Interviewer: Which surface of the target does the binder cover?

Designer: The target is the ribonuclease P protein component, and the modelled site spans several strands with the helices and loops beside them. The binder is a nanobody, numbered sequentially along its chain, as is the target. All structures and binding effects here are computed estimates, which only experiments could confirm.

Interviewer: The target sequence is: MSTQKQQNTPNFKFPTKEKLKSRKLIGELFADGKSVSSYPVKLIYLPCSLQNTPLKVGVSVPKRNFKSAVDRNRIKRLLREGYRLNKHVIFNNIDKDFALLFLYLGKKMPDYAEIEKSVAEVLAKFYKKVNNEERI

The starting nanobody is: EVQLVESGGGLVQPGRSLTLSCAASGFISDTHAMGWYRQAPGKQRELVAAILADLTYYADSVKGRFTISRDNAKNSIYLQMNSLRPEDTALYYCARILYTERRTIDVWGQGTQVTVSS

Backbone model:
Amino acid sequence: MSTQKQQNTPNFKFPTKEKLKSRKLIGELFADGKSVSSYPVKLIYLPCSLQNTPLKVGVSVPKRNFKSAVDRNRIKRLLREGYRLNKHVIFNNIDKDFALLFLYLGKKMPDYAEIEKSVAEVLAKFYKKVNNEERI
Amino acid sequence: EVQLVESGGGLVQPGRSLTLSCAASGFISDTHAMGWYRQAPGKQRELVAAILADLTYYADSVKGRFTISRDNAKNSIYLQMNSLRPEDTALYYCARILYTERRTIDVWGQGTQVTVSS
């Protein structure tokens, strides 16, 4: 059977172990996190120690700009999908573990193409920053 | 320019409750974190609770007893403090937190004193 070809396919899953839910990690991210941005998306990140994954990832959408829970959940789903389809660029290529939080800064409902572009851009900026960690 | 004014502090007995309020004179953006910090005599200032969009944080020492909330109509954030202990005695500050290359606090309130004593 020729099923072994799938081992070279990029990982596009977003399993529960990669979801940022720990109150301790969220608090450390609030206390010490750094960020990169590509409007309308900001990525807040924090190096940390994780056990079963290099990344824990969360998403957030402000209520003030989107009062409908349906609209906020749609934006969260778009953010998660953008991450899921672009995570392969960084997931196996970073030396440290990180907590990541994607924040939507826009005031209008985005489409997927806009979200994916911004997510890919902030992931690239994040990757560049953490690979340049040795600079003084 | 934003100014933050805390209120609701006071002297209370252990086991009682207080609600702290933080009113902003200017617009508070959901894209910035808002936090409650406290400083006890002889100790470093510590983050107690924070809110960013729909996410909240609590320090381990207050988890389960304190609740941060935001009221956008009143341009305010709150800290509900239940089951107060003498160890919660401190000057409590409201703050706006910016996340840039370095995390910075760009606006502090003047603080409100909470004293838990019997």

The first round is A50M+Y99F, in the binder's CDR2 and CDR3 loops. What happens?

Designer: Predicted affinity falls. Methionine adds bulk and phenylalanine lacks tyrosine's hydroxyl, but neither design has a reliable placement on the target, so contacts cannot explain the loss. The start remains the reference, our best design so far.

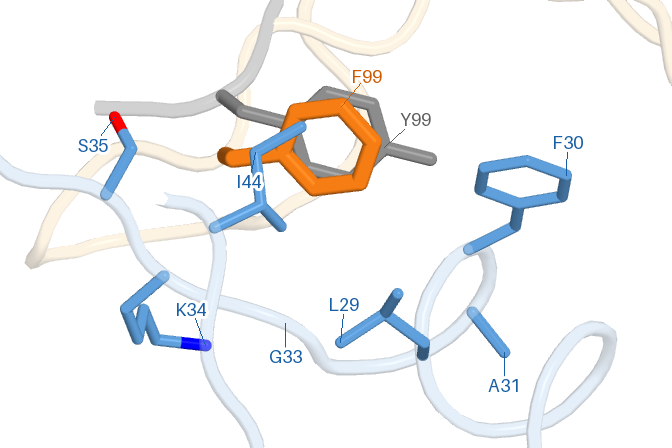
Y99F near target F30, G33 and I44, with the old side chain gray, the new one orange and target residues blue. Throughout, dashed lines are the polar contacts of just the one model drawn; the description keeps to bonds found in a majority of the models.

Interviewer: What about T56Y, in CDR2?

Designer: Predicted binding is about the same. A large aromatic ring replaces a small polar side chain, yet the binder's position stays uncertain. The replacement is not kept.

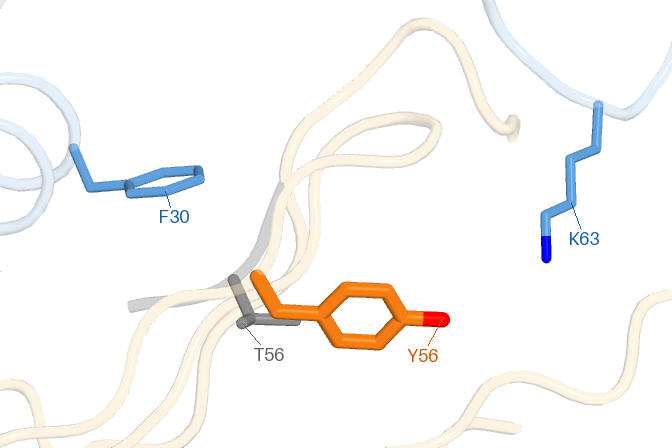
T56Y with target F30 and K63.

Interviewer: And F27E, in CDR1?

Designer: The two designs are roughly level by the score. Trading a hydrophobic ring for a negative charge yields no dependable binding geometry, and the reference keeps F27.

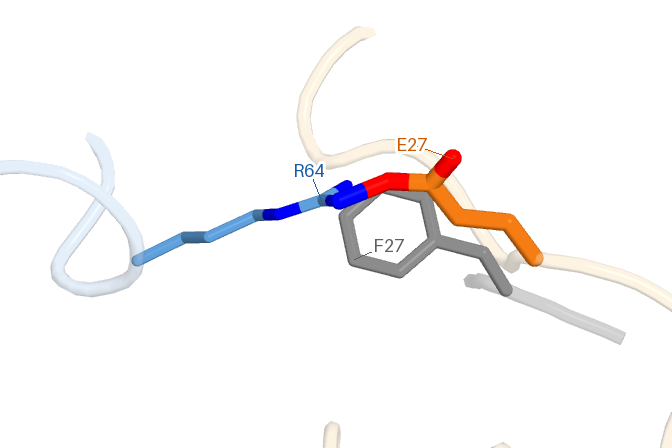
F27E beside target R64.

Interviewer: How does T100L fare in CDR3?

Designer: It is less likely to bind, by the model. Leucine removes a hydroxyl and adds hydrophobic bulk, but there are no trustworthy contacts to show why that matters.

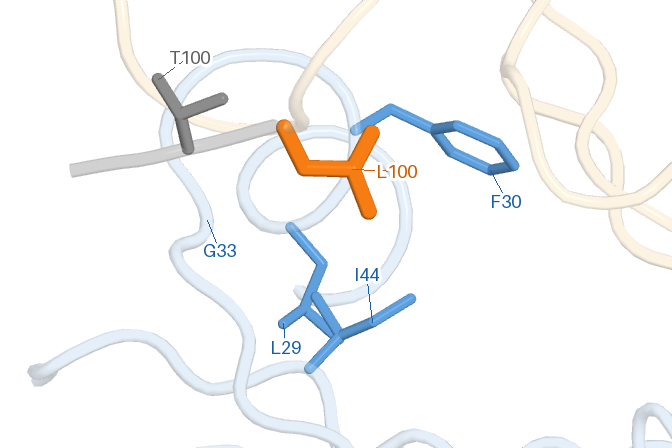
T100L near target L29, F30, G33 and I44, with the old binder laid onto the new pose.

Interviewer: What comes of T31D+R103Y?

Designer: Predicted affinity rises, and this becomes the reference. The binder now has a credible placement, with its CDR1 residue D31 against target L105 and its CDR3 residue Y103 grazing target G33 and K34. Adding an acid and removing an arginine may both suit a surface rich in lysine and arginine, though neither replacement can be credited alone.

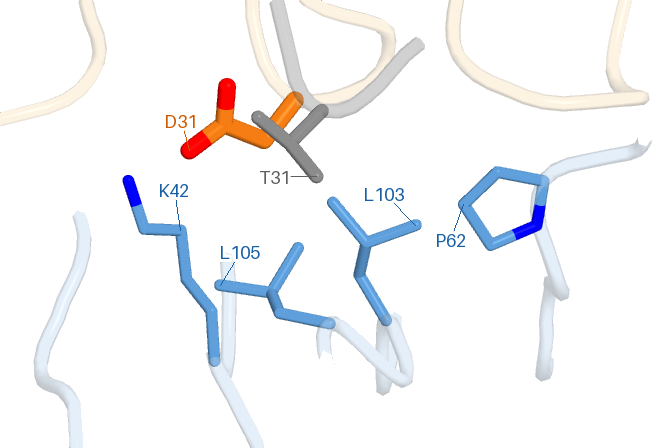
T31D among target K42, P62, L103 and L105.

Interviewer: From there, what does D54S+Y57S do in CDR2?

Designer: Predicted binding is much weaker. In the reference, binder D54 hydrogen-bonds to target S60 and the backbone of V61, and forms a salt bridge with K76. Binder Y57 lies against target R23, G27 and F30. Serines supply neither the charge nor the broad ring, which plausibly explains why the placement becomes uncertain.

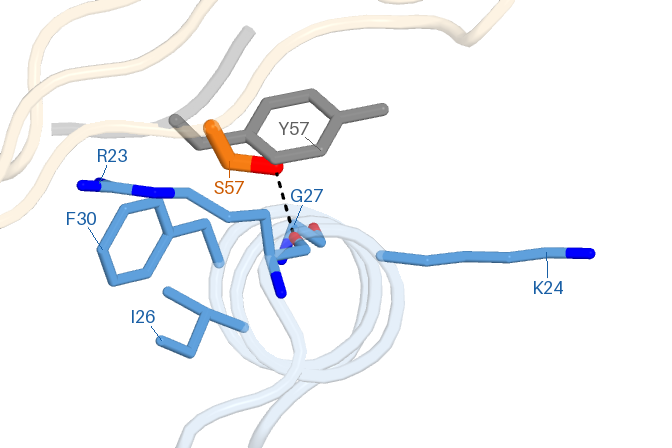
Y57S near target R23, I26, G27 and F30.

Interviewer: And I97P+Y103S, in CDR3?

Designer: That pair is inferior by the score. Binder I97 only brushes target F30 in the reference, and binder Y103 is similarly peripheral, yet the variant cannot be placed reliably. Proline might distort the loop, but its effect cannot be separated from losing the tyrosine.

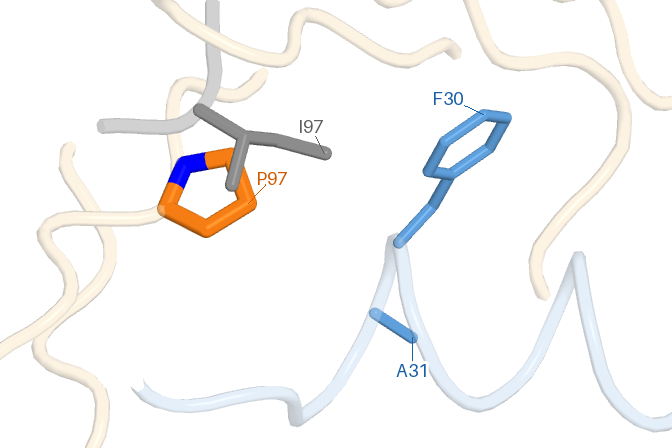
I97P beside target F30 and A31.

Interviewer: What does T100S do?

Designer: Predicted affinity falls. Binder T100 makes a backbone-to-backbone hydrogen bond with target S35, whereas serine merely skims K34 and S35. Binder Y99 gains contact with target K34, but binder L55 loses target F30. Threonine's branched side chain may hold the backbone in a shape suited to that bond.

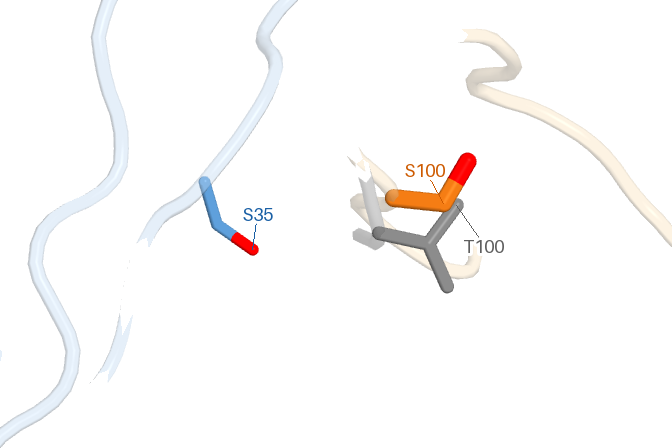
T100S next to target S35.

Interviewer: How about Y57K?

Designer: It is far less likely to bind, by the model. The tyrosine's packing against target R23, G27 and F30 gives way to an unsettled interface. Lysine lacks a flat ring and would bring positive charge near target R23. Together with the serine pair, this suggests that the target helix favors an aromatic partner.

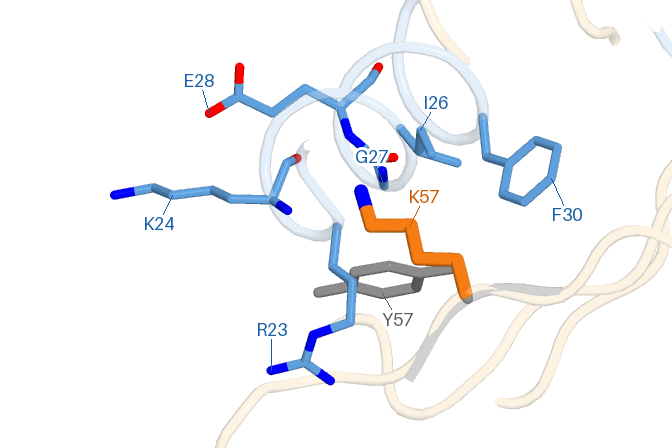
Y57K near target R23, G27 and F30, with the variant laid onto the earlier design's pose.

Interviewer: What happens with D31W?

Designer: Predicted binding is weaker. Both side chains rest on target L105, so the much larger tryptophan finds no additional partner. That shared contact doesn't explain the drop, though losing a negative charge near target K42 may contribute.

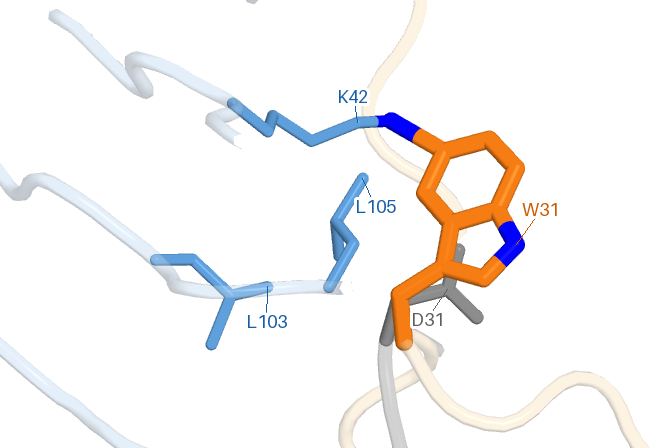
D31W with target K42, L103 and L105.

Interviewer: And E101W+R102W, in CDR3?

Designer: By the score, it is inferior. In the reference, binder E101 forms a salt bridge with target K129, while binder R102 lightly touches target K34. With two tryptophans, the placement is no longer dependable. The lost charge pair or the added bulk could be responsible.

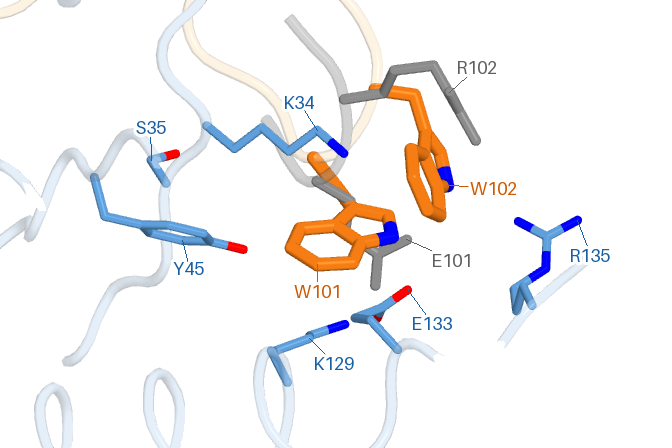
E101W+R102W near target K34, S35, Y45 and K129.

Interviewer: What does H32S do in CDR1?

Designer: Predicted affinity rises sharply, making this the reference. Neither histidine nor serine touches the target consistently, but their neighbors shift around target R64. Binder F27 now packs against it, the backbone of binder I28 hydrogen-bonds to it, and binder D30 exchanges a hydrogen bond to its backbone for a salt bridge. The smaller residue probably lets CDR1 settle around that arginine.

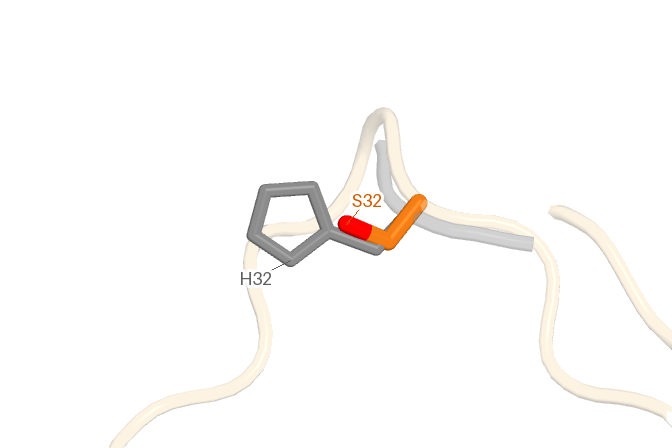
H32S, with no target residue close enough to be drawn.

Interviewer: How does A53V+Y103F compare?

Designer: It is far inferior by the score. Binder V53 touches target S60, V61 and P62, as alanine does, and binder F103 leaves the tyrosine's faint contacts to lie on target A31 and D32. However, binder D54 loses its backbone hydrogen bond to target S60 and its salt bridge with R72. Valine may nudge its neighbor out of position, although this round doesn't isolate it.

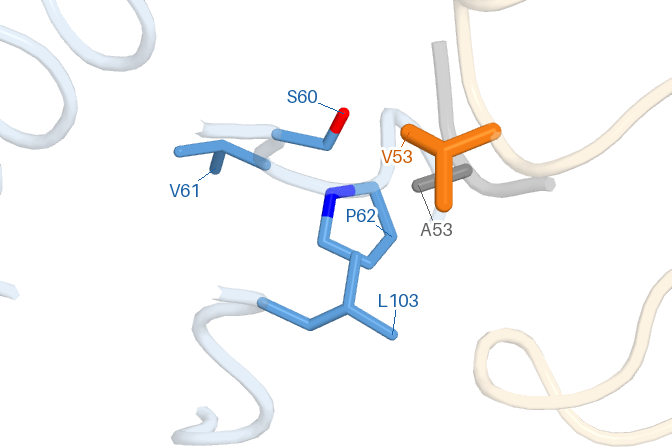
A53V near target S60, V61, P62 and L103.

Interviewer: What about D31F+Y103L?

Designer: Predicted affinity falls steeply. In the current reference, binder D31 touches target L105 and also forms a salt bridge with K42, which phenylalanine cannot make. Leucine replaces the tyrosine near target G33 and K34. The variant has no reliable placement, so blaming the lost charge is only an inference.

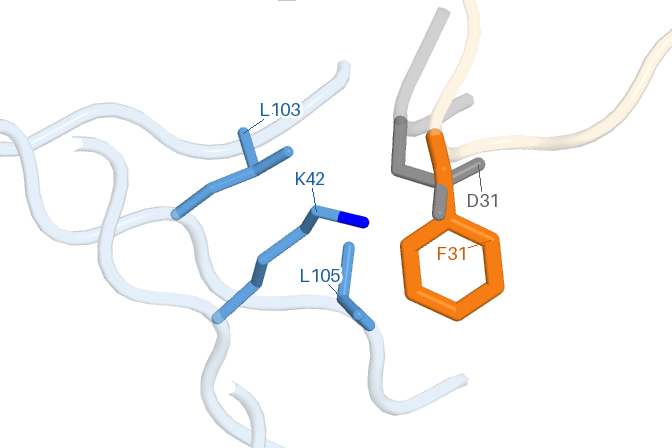
D31F with target K42, L103 and L105.

Interviewer: And D31T+R102L?

Designer: The model makes it much less likely to bind. Binder T31 touches target P62 and L105 but loses the K42 salt bridge, while binder L102 only grazes target K34 and K129. Salt bridges from binder D30 to target R64 and binder D54 to target R72 also disappear. New hydrogen bonds from D30 to the target backbone, packing of binder A33 on target F30, and relief of a like-charge approach between binder R70 and target R64 apparently fail to compensate.

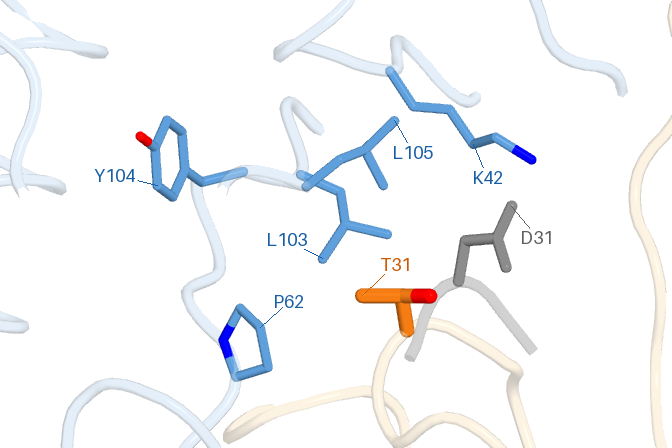
D31T among target K42, P62 and L105.

Interviewer: What does R102Y+D106T give?

Designer: Predicted binding is stronger, and both replacements are kept. Where binder R102 brushes target K34, Y102 packs against target K129. A neutral ring may suit these lysines better than another positive charge. Binder position 106 has no steady contact before or after, but binder T104 gains hydrogen bonds to the backbone of target D32 and G33, while binder L55 loses target I26. Either replacement could be adjusting CDR3.

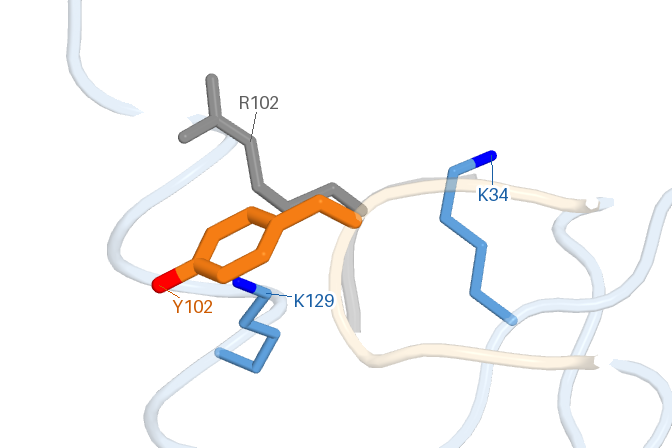
R102Y with target K34 and K129.

Interviewer: Which design comes out best overall?

Designer: That one, which carries T31D+H32S+R102Y+R103Y+D106T. Its predicted binding is far stronger than the start's, and its interface is modelled with confidence.

Its sequence is: EVQLVESGGGLVQPGRSLTLSCAASGFISDDSAMGWYRQAPGKQRELVAAILADLTYYADSVKGRFTISRDNAKNSIYLQMNSLRPEDTALYYCARILYTEYYTITVWGQGTQVTVSS

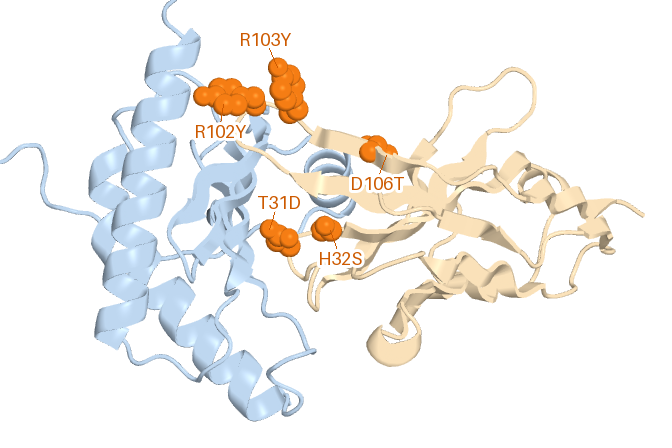
The whole final complex, with the target pale blue, the binder pale orange and side chains that differ from the start as orange spheres.

Interviewer: So what does this target want from a binder?

Designer: The predictions favor acids facing its basic residues: binder D30 at target R64, D31 at K42, and D54 at R72 and K76. They also favor hydrophobic cover for target F30, supplied by binder A50, L52, L55, Y57 and Y99, with the clearest evidence for the ring at 57.

Loop shape appears to matter too. The favored binder has a small serine at 32, and threonine at 100, where its backbone pairs with target S35. Alanine at 53, tyrosines at 102 and 103, and threonine at 106 have support only from paired replacements.

The predictions argue against removing the binder's acids at 31 and 54, putting lysine at 57, or adding hydrophobic bulk at the expense of a salt bridge.